Nanobody variants against a HicB-like antitoxin domain

The target was the HicB-like antitoxin domain-containing protein from Alphaproteobacteria.

Target sequence: MPDVTYYVALPFLIDEDGSPVAGAAEECQTSAAALRRAEMLAHGAGHIGAVAFSRSGDPLTGEFGDAKLLRTFGRVPPDLSAL

Starting nanobody, numbered sequentially along the chain: QVQLVESGGGLVQAGGSLRLSCAASGNDFSLNLMGWYRQTPGSQRELVATIKWANPSYAGNTNYVDSVKGRFTISGDNAKNTVYLQMSSLKPEDTAVYYCNLKNLLRFRSDGYDYWGQGTQVTVSS

Here is the predicted structure of the unmutated complex.
């Protein structure tokens, strides 16, 4: 099997303690779709920002790489690797 | 977090059928990659099948290793947070421990997204 790539739009919001948390992620079929969706999500009610990112991996082994940032929109937490 | 519980394994004669189930508990099932892997003693764990079942846009998007195509079917039930592997026309070479896997690829996180069950034994006698 060839490597597969997932494109994701992930919004962020503020929890009750004032800390940024990840909201409900959406998978998109292309990088362009993820960019458009992340931009829309960043302006959604309750959201402070969003990111568009991708992940690629080998389905035969089940090994996937780290998220690859495509773009940020609005306010994005400083340590994305924990979200 | 996510916990995975497999069931449905057992002993079956060649040519027979089994249905494995994997019940997931936890959160974030809207866009998940789930699958079944199998392992025999002394070998690396290998892919059997994958499904994206938590995303309506990708429901039923499945992949299989060539050795099981046409004999095994992976499916999901979103209401029960459960993935199934229907195994038909079983052969002795299908004997292995079958592990359920879930990857939550929807987060930017660098860890804490890859979950495995404890496995269920499938034994196919000749």
């Amino acid at each position: 099997m060839p490597d597969v790539t997932y494109y994701v739009a992930l919004p962020f919001l503020i929890d009750e303690d004032g800390s940024p948390v990840a909201g409900a992620a959406e998978e998109c079929q292309t990088s362009a779709a993820a960019l458009r969706r992340a931009e829309m999500l960043a302006h959604g009610a309750g959201h402070i920002g969003a990111v568009a990112f991708s992940r690629s991996g080998d389905p035969l082994t089940g090994e996937f790489g780290d998220a690859k940032l495509l773009r940020t929109f609005g306010r994005v937490p400083p340590d994305l690797s924990a979200l | 977090q996510v916990q995975l519980v497999e069931s449905g394994g057992g002993l079956v004669q060649a040519g027979g059928s089994l249905r494995l189930s994997c019940a997931a508990s936890g959160n974030d099932f809207s866009l998940n990659l789930m699958g079944w892997y199998r392992q025999t003693p002394g070998s690396q764990r290998e892919l059997v099948a994958t499904i994206k079942w938590a995303n309506p846009s990708y429901a039923g998007n499945t992949n299989y290793v060539d050795s099981v195509k046409g004999r095994f079917t992976i499916s999901g039930d979103n209401a029960k947070n459960t993935v199934y592997l229907q195994m038909s026309s079983l052969k002795p070479e299908d004997t292995a421990v079958y592990y359920c896997n879930l990857k939550n690829l929807l987060r930017f996180r660098s860890d804490g997204y890859d979950y495995w069950g404890q496995g269920t034994q499938v034994t196919v006698s000749s």

All structures and outcomes here were computed predictions, and no binding was measured.

The first variant, Leu31→Phe + Tyr58→Ile, was favored by the calculation and became the incumbent. Leu31 in CDR1 had grazed target Ala25, and Tyr58 in CDR2 had rested against target Glu27. Neither replacement made a lasting contact. Elsewhere, binder Tyr113 gained a hydrogen bond to target Arg55 and binder Trp116 met target Gly62, so the benefit may have been indirect.

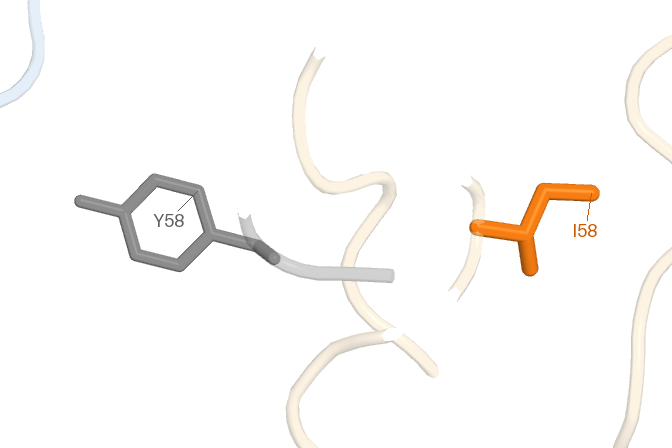
Tyr58→Ile, with the old binder overlaid on the new pose and no target residue near enough to draw; close-ups show old side chains in gray, new ones in orange and target residues in blue. In every panel, a dashed line is a polar contact in that particular model; the text goes by what most predictions agree on, which may be fewer bonds.

With Leu106→Val in CDR3, predicted affinity increased, and the mutation was kept. Leucine had touched target Val8, Ala25 and Glu27, whereas valine lay against target Leu10. The nanobody repositioned, bringing its Ser30 into a hydrogen bond with the target's Ala25 backbone and its Phe31 against target Tyr6. The shorter side chain may have let CDR1 settle closer.

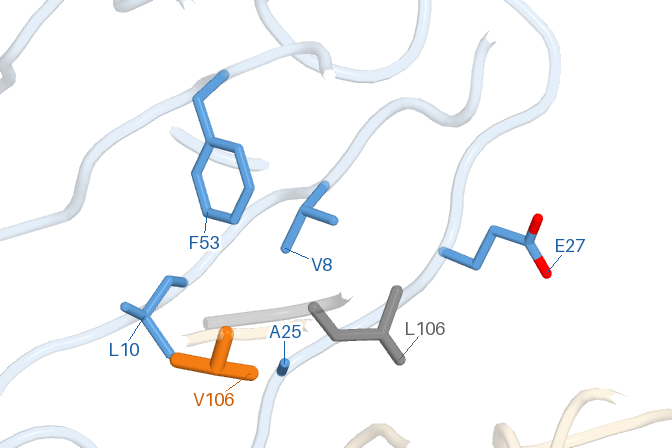
Leu106→Val with target Val8, Leu10, Ala25, Glu27 and Phe53.

Phe108→Ile + Arg109→Ser + Ser110→Leu, all in CDR3, was strongly disfavored. Phe108 had occupied a hydrophobic patch of target Phe53, Ala67, Leu69, Leu80 and Leu83, and isoleucine no longer reached Leu69. Leu110 lost serine's hydrogen bonds to target Asp66, although Ser109 added one to the target's Ser81 backbone. The binder also moved, and no single mutation could be blamed.

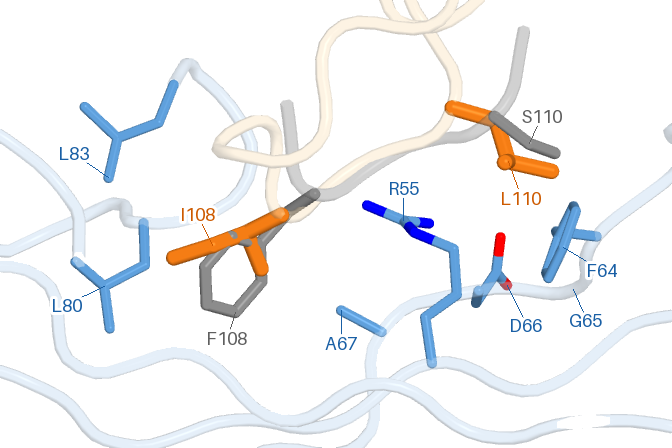
Phe108→Ile and Ser110→Leu with target Arg55, Phe64, Gly65, Asp66, Ala67, Leu80 and Leu83.

Ala54→Leu in CDR2 gave a much poorer predicted binder. Neither residue engaged the target consistently, so direct contacts did not explain the result. The binding geometry changed, however: binder Lys52 stopped lying against target Glu27, and binder Arg107 approached the like-charged target Arg55.

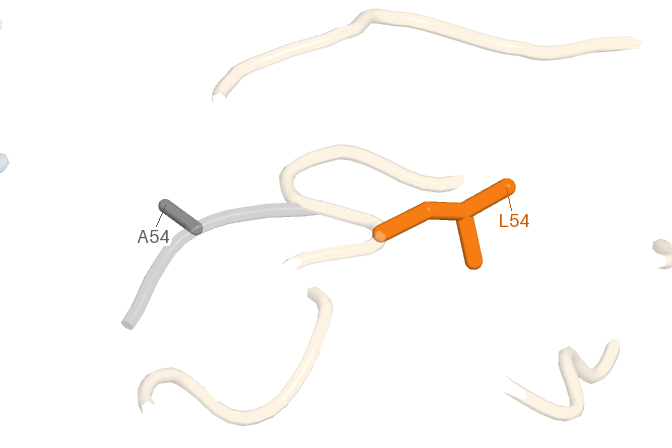
Ala54→Leu, with the old binder overlaid on the new pose and no target residue within drawing range.

Trp53→Ser + Ala54→Leu + Pro56→Gly was superior by the score and replaced the incumbent. None of the original residues had held the target, but Leu54 now leaned on target Ala25, and binder Asn55 hydrogen-bonded to that residue's backbone. Since Leu54 alone had been disfavored, its setting evidently mattered. Removing a bulky tryptophan and a rigid proline may have freed CDR2 to approach the target.

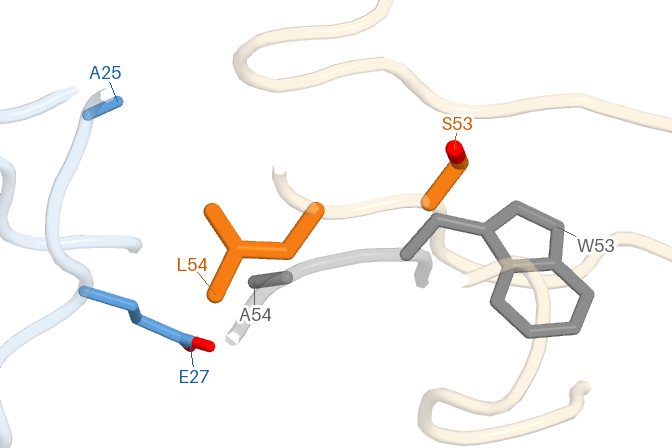
Ala54→Leu and Trp53→Ser with target Ala25 and Glu27.

Predicted affinity decreased sharply with Lys52→Asn + Asn55→Trp. The shorter, neutral Asn52 still touched target Tyr6 but lost the salt bridge to target Glu27. Trp55 gave up asparagine's contact with target Ala24 and its hydrogen bond to the Ala25 backbone. Either loss could have loosened CDR2, whose Leu54 also left Ala25.

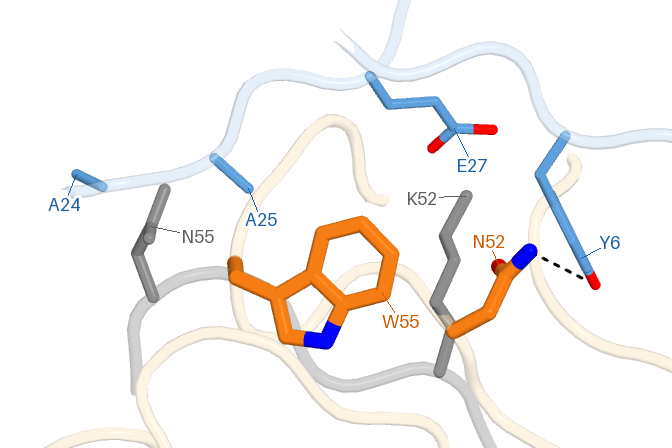
Lys52→Asn and Asn55→Trp with target Tyr6, Ala24, Ala25 and Glu27.

Phe108→Met + Ser110→Glu was predicted to destabilize the complex greatly. Methionine covered less of the hydrophobic patch, missing target Val51 and Leu83, and lost the backbone pairing with target Ala67. Glu110 put a negative charge beside target Asp66, where serine had formed hydrogen bonds. Poorer filling and charge repulsion were both plausible causes.

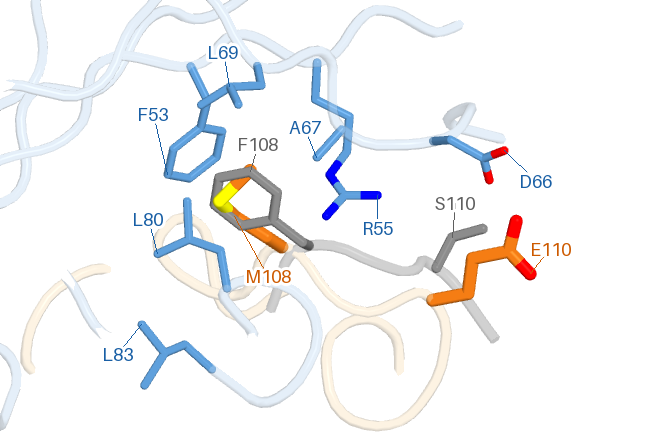
Phe108→Met and Ser110→Glu with target Phe53, Arg55, Asp66, Ala67, Leu69, Leu80 and Leu83.

Ser110→Tyr + Tyr113→Met was far inferior by the score. Tyr110 lost hold of target Gly65 and Asp66 altogether. Met113, also in CDR3, lay against target Arg55 and Phe64 but lacked the hydroxyl to reproduce tyrosine's hydrogen bonds to target Glu63 and the Phe64 backbone. The nanobody sat differently, perhaps because these polar anchors were gone.

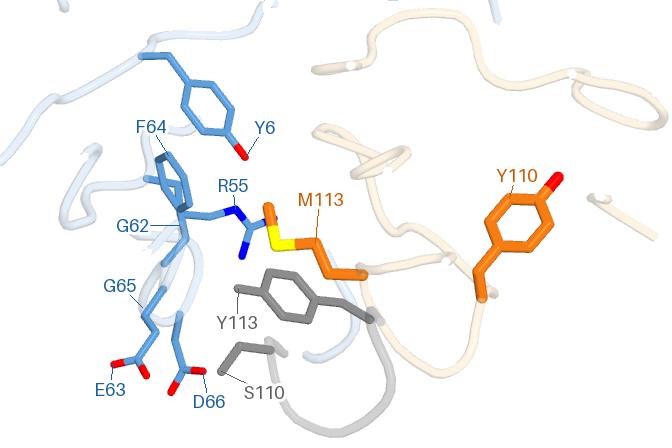
Tyr113→Met and Ser110→Tyr with target Tyr6, Arg55, Gly62, Glu63, Phe64, Gly65 and Asp66.

The calculation strongly disfavored Leu105→Phe in CDR3. Leucine had fitted among target Tyr6, Arg55 and Phe64, with its backbone hydrogen-bonded to Arg55. Phenylalanine lost that bond and the Phe64 contact, while binder Ser30 and Tyr37 lost their bonds to the target backbone. The rigid ring probably suited this space less well.

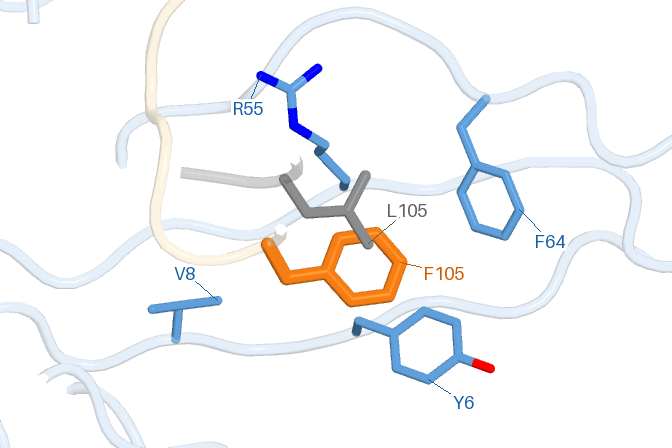
Leu105→Phe with target Tyr6, Val8, Arg55 and Phe64.

Leu105→Phe + Asp114→Thr was likewise a much poorer predicted binder. Threonine removed a negative charge in CDR3 near target Glu63, but this did not rescue the variant. Phe105 did reach target Phe64 this time, yet its backbone bond to Arg55 was again missing, as were the bonds from binder Ser30 and Tyr37. Those shared losses seemed the likelier explanation.

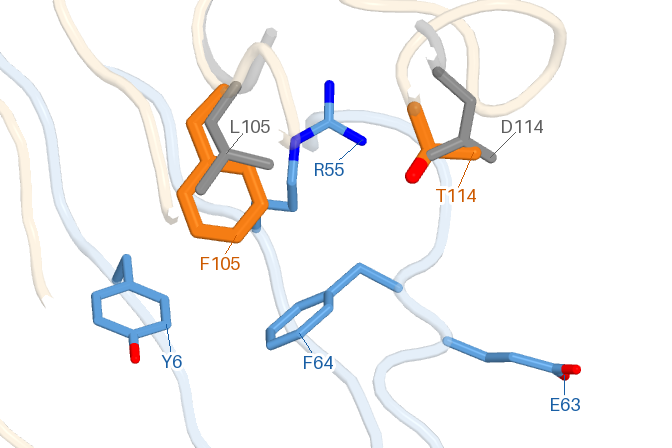
Leu105→Phe and Asp114→Thr with target Tyr6, Arg55, Glu63 and Phe64.

Phe31→Ser + Leu54→Ile brought a large decrease in predicted affinity. By this stage Phe31 covered target Tyr6 and Val8, whereas the small, polar serine only brushed Glu27. Ile54 touched target Glu27 instead of Ala25. The binder reoriented, and its Ser30 and Asn55 both released the Ala25 backbone, suggesting that the hydrophobic contacts had supported these hydrogen bonds.

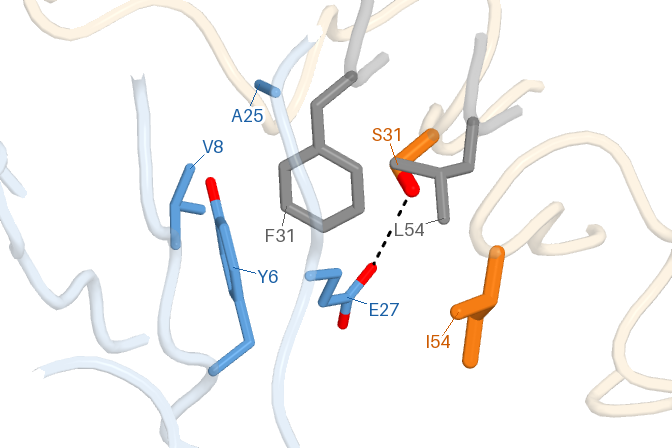
Phe31→Ser and Leu54→Ile with target Tyr6, Val8, Ala25 and Glu27.

Leu54→Glu + Arg109→Ser was predicted to be strongly destabilizing. Arg109 had simply rested on target Ser81, while Ser109 made hydrogen bonds with target Arg55, Ser81 and Leu83, largely through backbone atoms. However, the charged Glu54 abandoned the nonpolar target Ala25, and binder Phe31 left Tyr6 and Val8 as the nanobody moved. These losses apparently outweighed the new bonds.

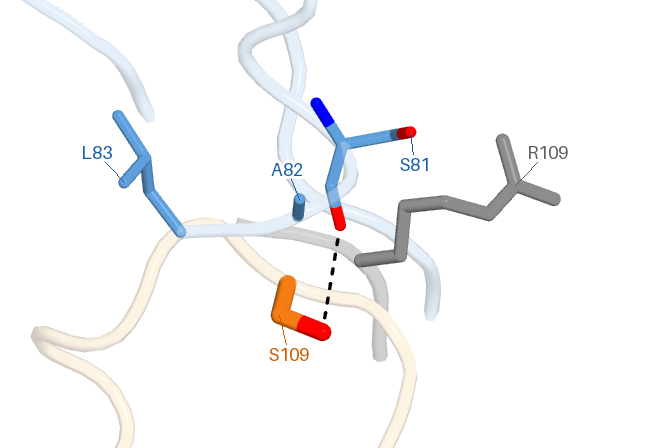
Arg109→Ser with target Ser81, Ala82 and Leu83, the old binder overlaid on the new pose.

Asn104→Ser + Val106→Ile + Phe108→Ile was inferior by the score. Position 104 in CDR3 only skimmed target Arg55 with either residue, and Ile106 added target Phe53 to its Leu10 contact. Ile108 kept target Ala67 and Leu80 and met Ser81, but lost Val51, Phe53, Leu69 and Leu83. An underfilled patch was again a likely cause, though this mutation was not tested alone.

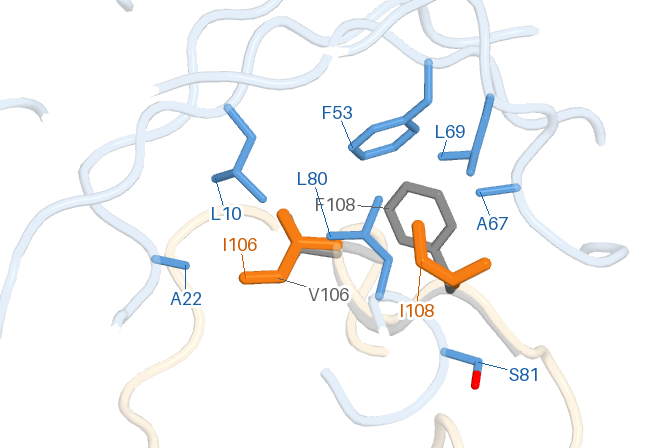
Phe108→Ile and Val106→Ile with target Leu10, Ala22, Phe53, Ala67, Leu69, Leu80 and Ser81.

Ser30→Gly + Asn55→Leu + Arg109→Ile was heavily disfavored. The model could not place this variant reliably, so its contacts were unknown. In the incumbent, Ser30 and Asn55 had hydrogen-bonded to the target's Ala25 backbone, and Arg109 had touched target Ser81. Neither glycine nor leucine offered a polar side chain, which may have contributed.

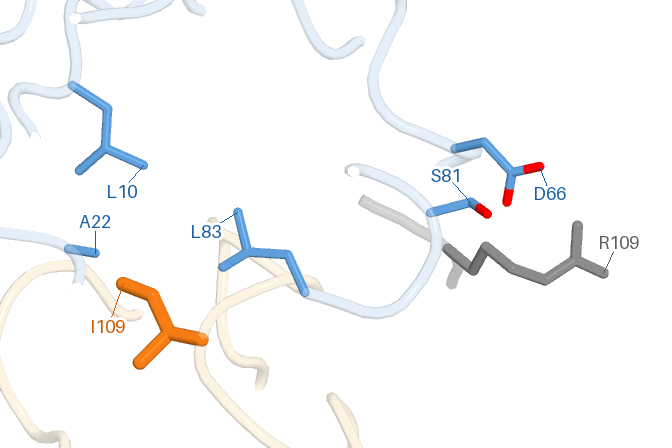
Arg109→Ile with target Leu10, Ala22, Asp66, Ser81 and Leu83, the variant overlaid on the earlier design's pose.

For Ser30→Leu + Leu54→Lys + Arg107→Asn, predicted affinity decreased steeply. Asn107 in CDR3 preserved the backbone hydrogen bond to target Arg55, but Leu30 and Lys54 both lost touch with target Ala25. The binder was displaced and its Phe31 left target Tyr6 and Val8. Trading a hydroxyl for a nonpolar group, and a nonpolar group for a charge, probably mismatched the surface around Ala25.

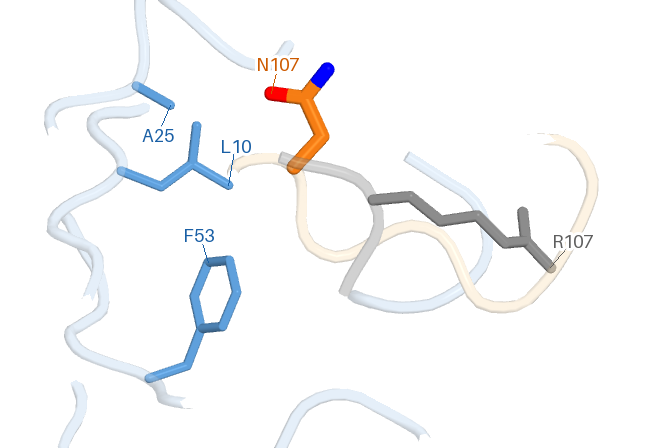
Arg107→Asn with target Leu10, Ala25 and Phe53, the old binder overlaid on the new pose.

Lys103→Asn in CDR3 made a far poorer predicted binder. Lysine had formed a salt bridge with target Glu63, whereas asparagine hydrogen-bonded to the target's Gly62 backbone and touched Phe64. The nanobody's framework residues Tyr37, Leu47 and Asn63 also changed or lost their contacts. A short, neutral side chain apparently could not replace the charge pairing.

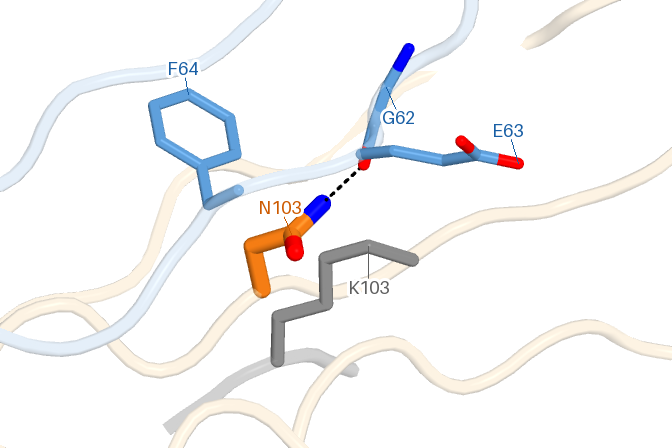
Lys103→Asn with target Gly62, Glu63 and Phe64.

The best design overall carried Leu31→Phe + Trp53→Ser + Ala54→Leu + Pro56→Gly + Tyr58→Ile + Leu106→Val. It was a far better predicted binder than the start, with a confidently modelled interface.

Final sequence: QVQLVESGGGLVQAGGSLRLSCAASGNDFSFNLMGWYRQTPGSQRELVATIKSLNGSIAGNTNYVDSVKGRFTISGDNAKNTVYLQMSSLKPEDTAVYYCNLKNLVRFRSDGYDYWGQGTQVTVSS

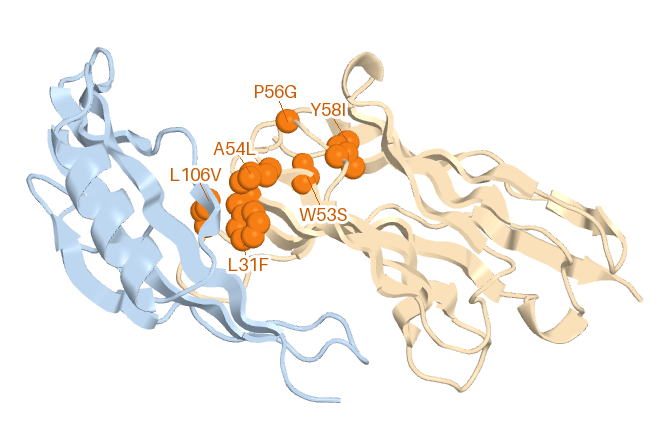
The final complex, with the target in pale blue, the binder in pale orange and side chains differing from the start as orange spheres.

The predictions favored a close-fitting hydrophobic CDR3, with the binder's aromatic Phe108 in the patch around target Phe53, Leu69 and Leu80, Leu105 among target Tyr6, Arg55 and Phe64, and a small Val106 against target Leu10. Around this they favored positive charges at binder 52 and 103 for target Glu27 and Glu63, a small hydroxyl at 110 for target Asp66, and Tyr113 for target Glu63 and Phe64. Binder Ser30 and Asn55 supplied hydrogen bonds to the target's Ala25 backbone, flanked by hydrophobic Phe31 and Leu54, while framework Tyr37, Leu47 and Asn63 met the target loop at Pro59 and Thr61.

The calculation disfavored phenylalanine at binder 105, loss of the charge at 103, and Leu54 without the accompanying mutations at 53 and 56. It also disfavored variants with a nonaromatic residue at 108, a bulky or acidic one at 110, a charge at 54, or no polar side chain at 30 or 55, although these were only tested in combinations.